# Designing a minibinder against a bacterial DNA polymerase

The target is a bacterial DNA polymerase, possibly a single domain of it.

Target sequence: MQAACRRARAASPVSSEAAQRGELVEQAREAAALLKGRFRAARVVLFGSLAHGAWSGHDSDVDLAVEGVCGDDYWRAWEEVEAIFGRRSVDLIALETASSSLRAAVDRYGVTL

Starting binder sequence: SRLEVEVEQDGKRVRLEVDADLDDLARLRSSLIDALERYFSFSMARRIAKRILREVRRTGPLFVVIR

This is the structural model for those sequences.
């Protein structure tokens, strides 16, 4: 048996990253419920690498887009959403002020929560 | 009002100025990203904009330095 050759082909802990991604997606659903319930968001969309499979566990923010949060509440909403994720950074964008290219990316690749 | 920002990131030193309405931080974020994308990737521009917003909240809008 050529153990060194087979060990070199052994995959990294890919299932560990999939489990982490699953937890983050569930936290994103919790964030969406908070945004809708407390901040009256009309729509919440998960986008970025977490939404379309390019996510890597050590270097990615969670990307959320929101529609319907009052401008005065935007920063507080962002802070409360980040608290759900613990120490992981969240990028919360308000769709009302997003550029057309960002809005197109959210519409094309996002997952509505 | 005007916000002046100096950014040093990825071996680049960038100075930019944007009109800022501190009552509309979501629009300020969008303006910062648009300006920063001339020098940085979209992903990096978003990270820098978040740091700028955090600093604007802490110290006010006069002059922000990101290193």

All structures and outcomes here come from computational prediction, not from laboratory measurement.

## The two helices facing the target

Trial 1 mutates the binder from L to Y at position 25 and R to A at position 47. L25, in helix 1, rests against the target's W75, while R47, in helix 2, grazes the target's D59 and D61. The pair underperforms the starting design in silico. No reliable binding arrangement is predicted, so contacts cannot show which mutation is responsible.

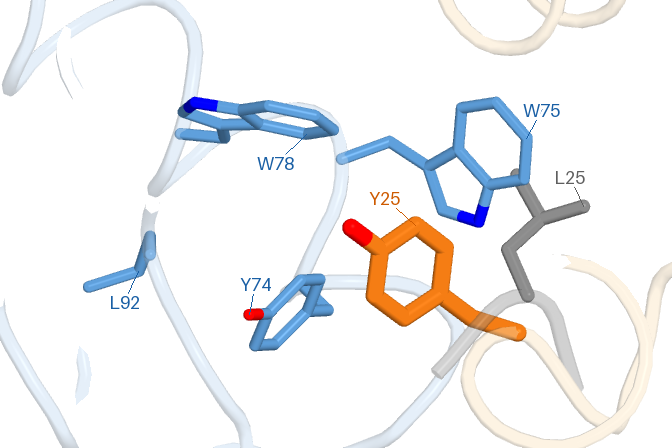
L to Y at position 25 with target Y74, W75, W78 and L92; in close-ups the old side chain is gray, the new one orange and target residues blue. Each close-up shows one of several predicted models, with close polar atoms joined by dashes; only those that persist from model to model count as bonds in the text.

Trial 2 returns to the start and makes two helix 2 mutations, F to L at position 42 and A to G at position 49. F42 lies against target L102, and A49 has no lasting target contact. The predicted effect is neutral, and neither mutation is kept. L42 loses touch with L102, while binder R46 gains contact with target F47 and binder R29 trades packing against target I93 for a hydrogen bond to Y74. These shifts may offset one another.

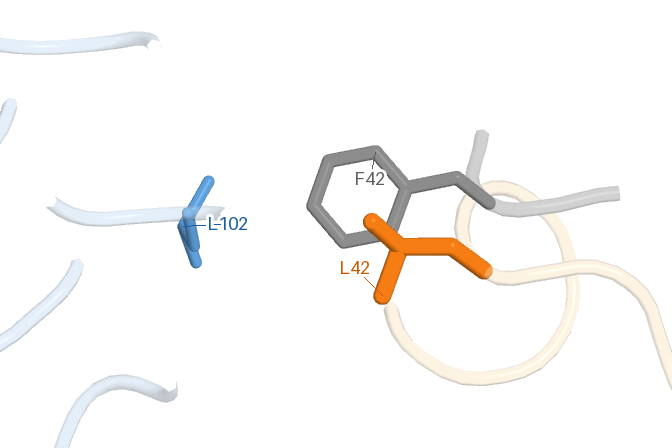
F to L at position 42, shown with target L102.

Trial 3 changes R to A at position 46 and R to V at position 47. R46 forms salt bridges with target D63 and D91, and R47 skims target D59 and D61. The predicted effect is negative. The binder cannot be placed with confidence, plausibly because small hydrophobic side chains offer no opposing charge to this acidic patch.

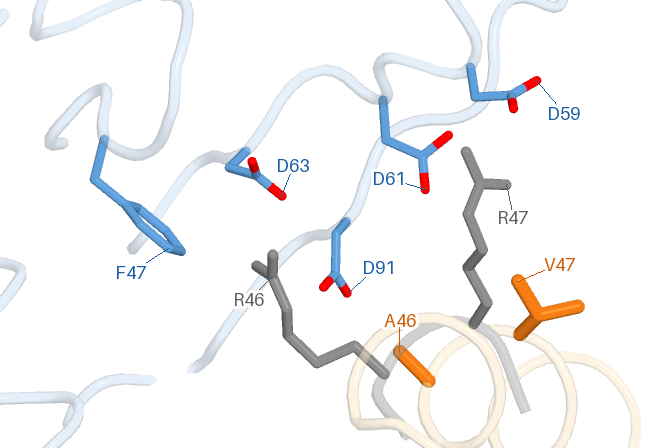
R to A at position 46 and R to V at position 47, with target F47, D59, D61, D63 and D91.

Trial 4 changes S to N at position 30, in helix 1. The serine sits against target T97 and hydrogen-bonds to its backbone. This variant underperforms in silico. It yields no dependable model of the complex, leaving the cause unclear.

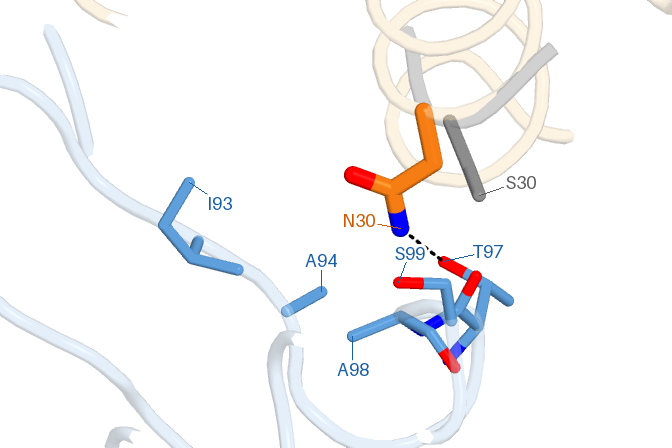
S to N at position 30, with target I93, A94, T97, A98 and S99.

Trial 5 changes R to P at position 29. This helix 1 arginine lies against target W78 and I93 and forms a salt bridge with D91. The mutation has a negative predicted effect, and the binder's placement becomes uncertain. Proline lacks arginine's reach and charge, and it probably disturbs the helix as well.

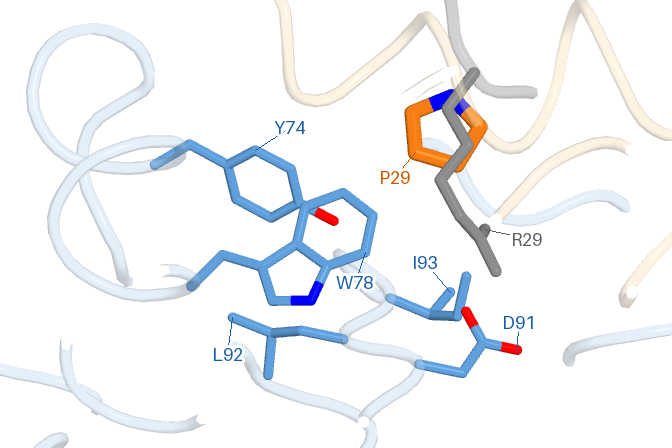
R to P at position 29, with target Y74, W78, D91, L92 and I93.

Trial 6 changes R to K at position 47, where the arginine only brushes target D59 and D61. The variant performs about the same in silico, so the start remains the running best. K47 makes no persistent contact, and binder R29 shifts its packing from target I93 to Y74. The light contacts of R47 therefore seem dispensable, at least when the charge is kept.

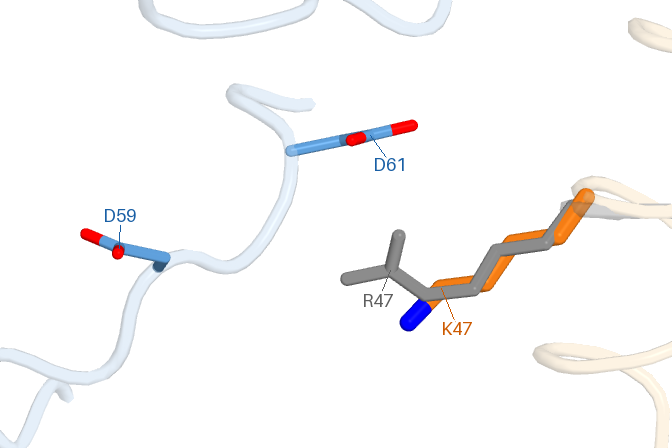
R to K at position 47, with target D59 and D61.

Trial 7 pairs A to G at position 26 with R to E at position 54. A26 touches target Y74 and hydrogen-bonds through its backbone to T97, while R54 forms a salt bridge with target E82. The combination underperforms in silico, with no trustworthy arrangement to inspect. Glycine may loosen helix 1, or glutamate may repel E82, but the trial cannot separate these possibilities.

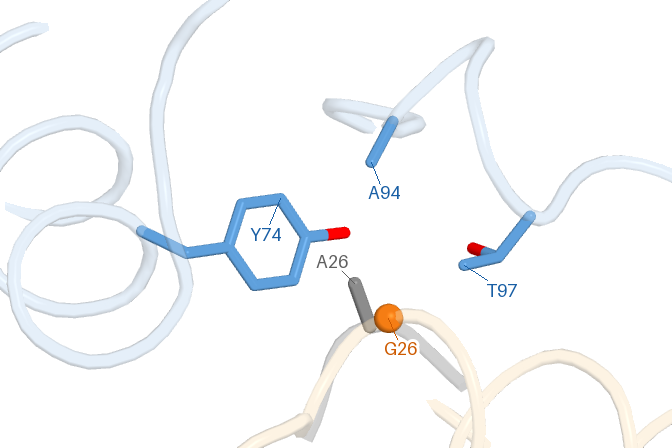
A to G at position 26, with target Y74, A94 and T97.

## The binder's loop and the target's aromatic helix

Trial 8 changes D to R at position 23 and D to A at position 34. D23, in the loop before helix 1, grazes target D72; D34, within that helix, has no regular target partner. The design outperforms the start in silico and becomes the running best, carrying both mutations forward. R23 lightly touches target G71 and D72, and A34 remains unengaged. Less repulsion from an acidic surface is a reasonable inference, though neither mutation can be credited alone.

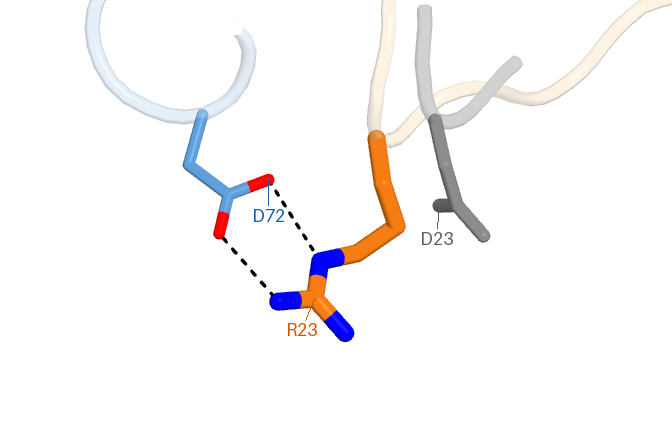
D to R at position 23, shown with target D72.

Trial 9 changes R to A at position 23 and R to F at position 29. R23 skims target G71 and D72, and R29 contacts target W78, I93 and D91. The predicted effect is negative. A23 still brushes D72, and F29 keeps the packing against W78 and I93 but cannot form the D91 salt bridge. Lost positive charge, at either position or both, is the likely cost.

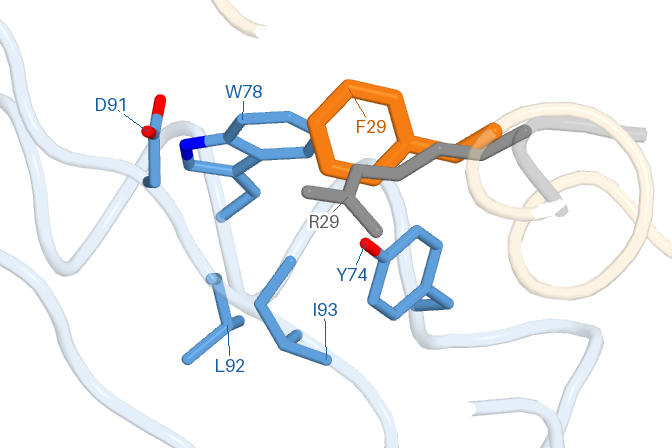
R to F at position 29, with target Y74, W78, D91, L92 and I93.

Trial 10 combines R to H at position 29 with R to P at position 38. R29 has the same partners as before, whereas R38, also in helix 1, has no stable target contact. In silico, the pair underperforms the running best. H29 touches target W78 and hydrogen-bonds to Y74, but loses I93 and the D91 salt bridge. The missing salt bridge again fits the result, although P38 may also strain the helix.

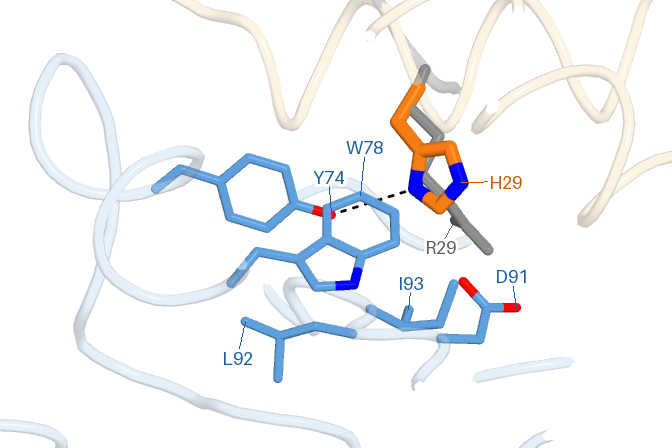
R to H at position 29, with target Y74, W78, D91, L92 and I93.

Trial 11 changes L to Y at position 25 and R to W at position 54. In the running best, both old residues lean on target W75. The predicted effect is strongly negative, and no credible binding arrangement emerges. Two bulky aromatic side chains may overcrowd the space around that tryptophan.

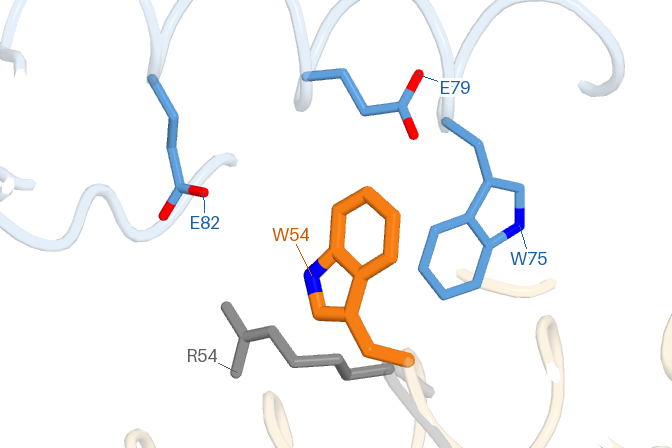
R to W at position 54, with target W75, E79 and E82.

Trial 12 changes only L to P at position 25, replacing the leucine that meets target W75. The mutant underperforms in silico. P25 touches both Y74 and W75 of the target, while binder K50 loses its hydrogen bond to the backbone of target V90. Proline's compact ring may seat the helices differently from leucine's longer side chain.

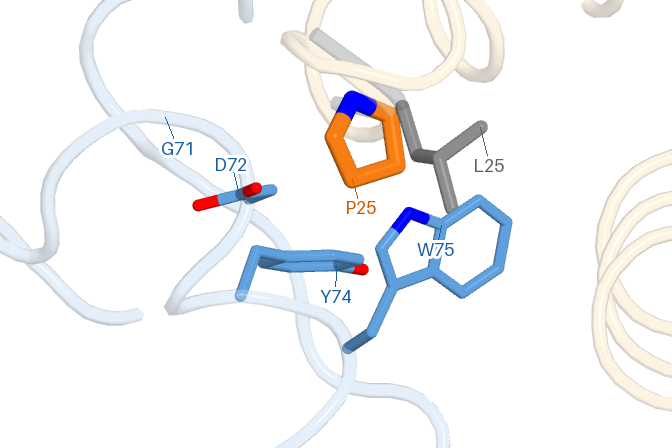
L to P at position 25, with target G71, D72, Y74 and W75.

## Helix 2 and the surface around target W75

Trial 13 changes A to S at position 49, which has no sustained contact with the target. The predicted effect is positive, and S49 joins R23 and A34 in the running best. The serine does not engage the target either. Elsewhere, binder R29 gains hydrogen bonds to target Y74 and the backbone of L92 while leaving I93, and binder K50 loses its hydrogen bond to target S89. The benefit appears indirect, perhaps a small adjustment in how the helices sit.

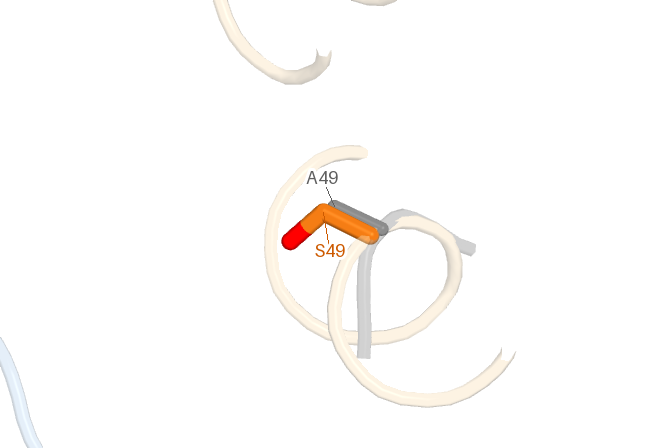
A to S at position 49, with no target residue close enough to be drawn.

Trial 14 repeats L to P at position 25, now with S49 present and the leucine still against target W75. It underperforms the running best in silico. P25 contacts target D72, Y74 and W75, and binder K50 regains its bond to target S89. Binder R54 leaves W75 for a salt bridge with target E82, and binder R57 forms one with target E79. These added contacts do not explain the outcome; leucine's fit may simply matter more.

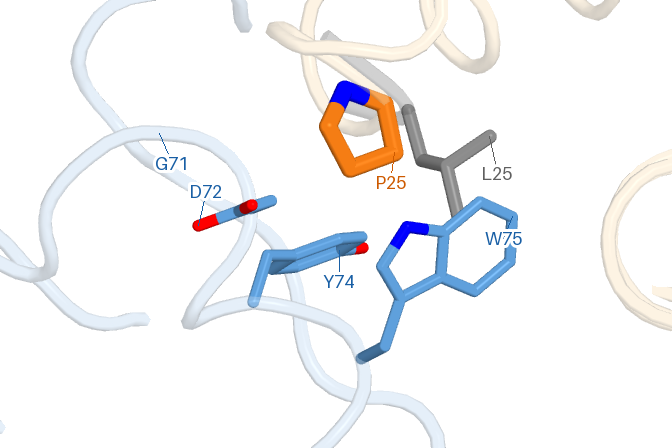
L to P at position 25, shown with target G71, D72, Y74 and W75.

Trial 15 changes F to I at position 42 and L to P at position 53. F42 rests on target L102, and L53 on target W75. This design underperforms by a wide margin in silico. I42 loses L102, although P53 still meets W75. Binder R54 leaves W75, and binder K50 exchanges its salt bridge with target E82 for one with D61 and a hydrogen bond to S89. Proline probably distorts helix 2, and the lost hydrophobic contact may add to the cost.

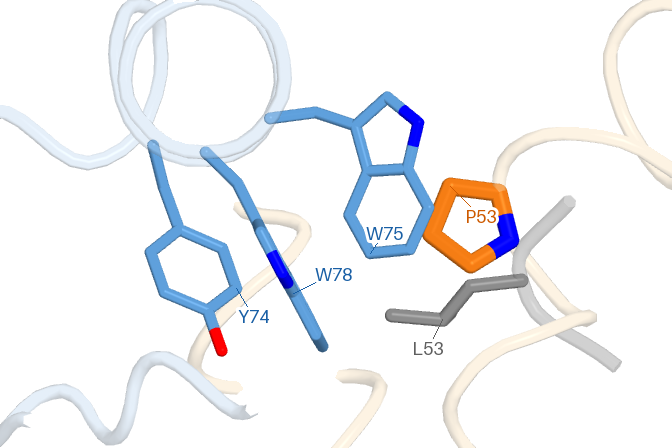
L to P at position 53, with target Y74, W75 and W78.

## The target's T97 loop and nearby L102

Trial 16 brings together S to N at position 30 and F to L at position 42. S30 touches target T97 and bonds to its backbone, while F42 contacts target L102. The pair outperforms the running best in silico, and both mutations are carried forward.

N30 hydrogen-bonds to target T97 and the backbone of A94, and nestles against T97 and A98. L42 maintains contact with L102. Binder E37 gains hydrogen bonds to target S99 and S101, and binder K50 gains a salt bridge with target D61, while binder A26 loses its backbone bond to T97. The broader polar network may explain the gain. Because N30 alone has a negative predicted effect in trial 4, its value seems to depend on L42, the mutations kept in between, or both.

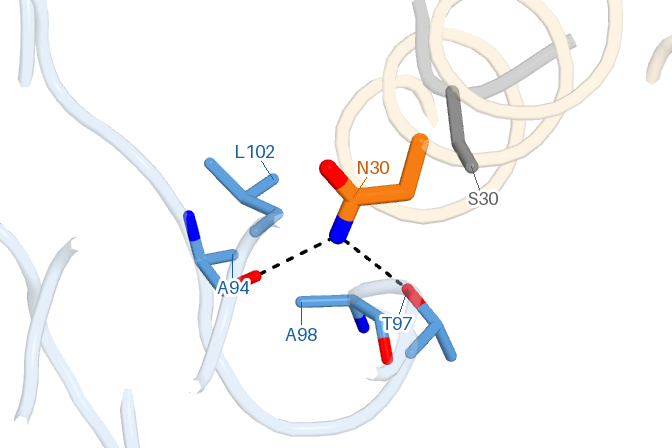
S to N at position 30, with target A94, T97, A98 and L102.

Trial 17 changes L to V at position 25 and R to Y at position 27. L25 meets target W75, and R27 lies against target T97. Their joint predicted effect is negative. V25 touches target Y74 and W75, Y27 stays on T97, and binder R57 gains packing and a salt bridge with target E79. However, binder R29 loses its contact with target W78 and its hydrogen bonds to Y74 and L92. Helix 1 may have shifted at that arginine's expense.

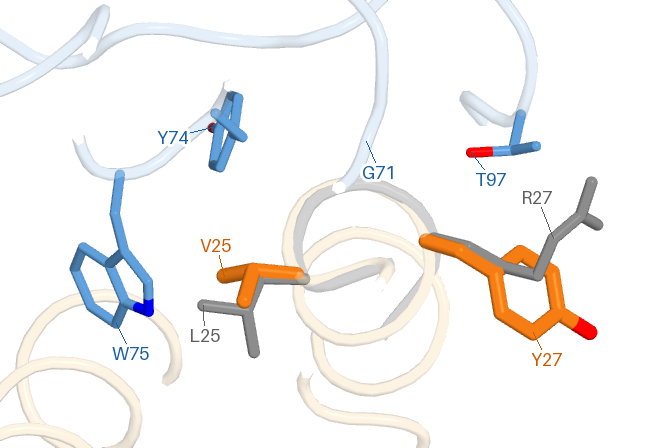
L to V at position 25 and R to Y at position 27, with target G71, Y74, W75 and T97.

Trial 18 changes L to V at position 42, where leucine sits against target L102. Valine underperforms in silico. It only grazes L102, which binder R46 now contacts, and binder R54 loses target W75. The shorter, beta-branched side chain probably reaches L102 poorly, echoing the contact lost with isoleucine in trial 15.

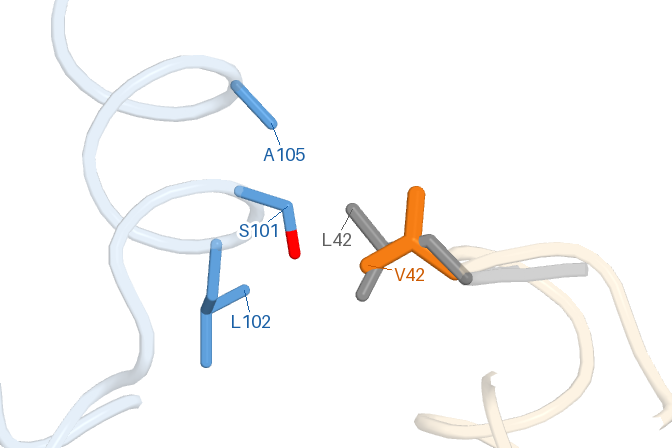
L to V at position 42, with target S101, L102 and A105.

## The basic side chains of helix 2

Trial 19 changes K to R at position 50 and R to Q at position 57. K50 forms a salt bridge with target D61, lies along W78 and hydrogen-bonds to the backbone of V90; R57 rests on target W75. The predicted effect is about neutral, leaving the running best unchanged. R50 retains D61 and W78 but loses the V90 bond, and Q57 still meets W75. These long side chains apparently do much the same job as the originals.

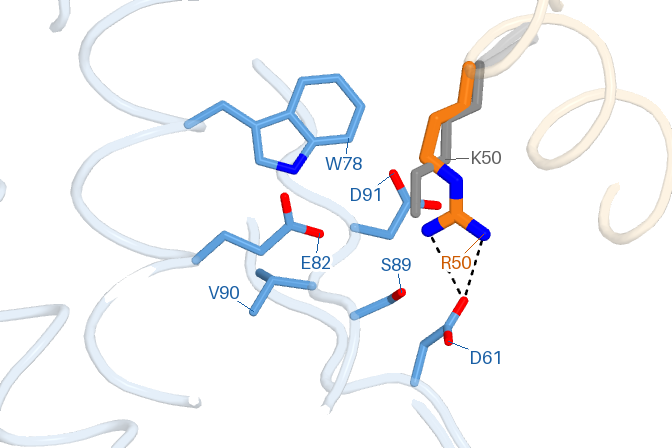
K to R at position 50, with target D61, W78, E82, S89, V90 and D91.

## The interface as a whole

The best design overall comes from trial 16 and far outperforms the start in silico. It carries D to R at position 23, S to N at position 30, D to A at position 34, F to L at position 42 and A to S at position 49. Its interface is confidently predicted and includes a hydrogen bond between the backbones of binder R23 and target D72.

Final binder sequence: SRLEVEVEQDGKRVRLEVDADLRDLARLRNSLIAALERYFSLSMARRISKRILREVRRTGPLFVVIR

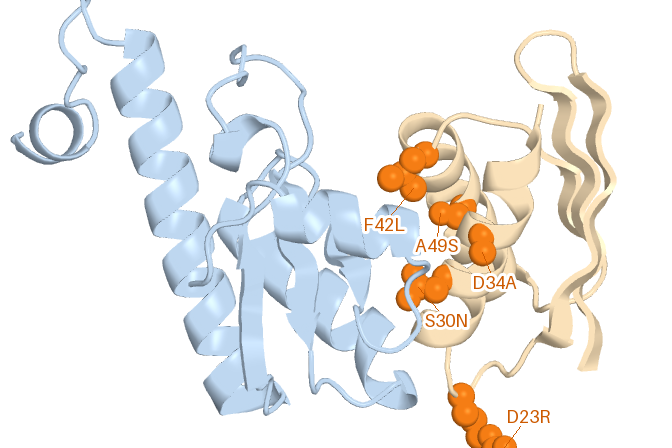
The whole final complex, with the target pale blue, the binder pale orange and side chains that differ from the start as orange spheres.

The predictions favor a binder that covers the target's aromatic helix and brings positive charge to its acidic residues. Binder L25, L53, R54 and R57 surround target W75, while the small A26 meets target Y74. Arginine is preferred at binder position 29, where it combines a salt bridge to target D91 with packing on W78 and hydrogen bonds to Y74 and L92. Binder R46 pairs with target D63 and D91, and a long basic side chain at position 50 spans target D61 and W78.

Around the target's T97 loop, the predictions favor polar N30 and E37 on the binder, together with leucine at position 42 reaching target L102, though this combination is supported only with the earlier mutations present. They also favor R23 with A34, and S49, despite little direct side-chain contact.

The predictions disfavor proline in the binder's helices, tyrosine or valine in place of L25, beta-branched residues at position 42, and loss of the positive charge at positions 29 and 46. Several of these cautions rest on paired mutations, so they are less certain for each position alone.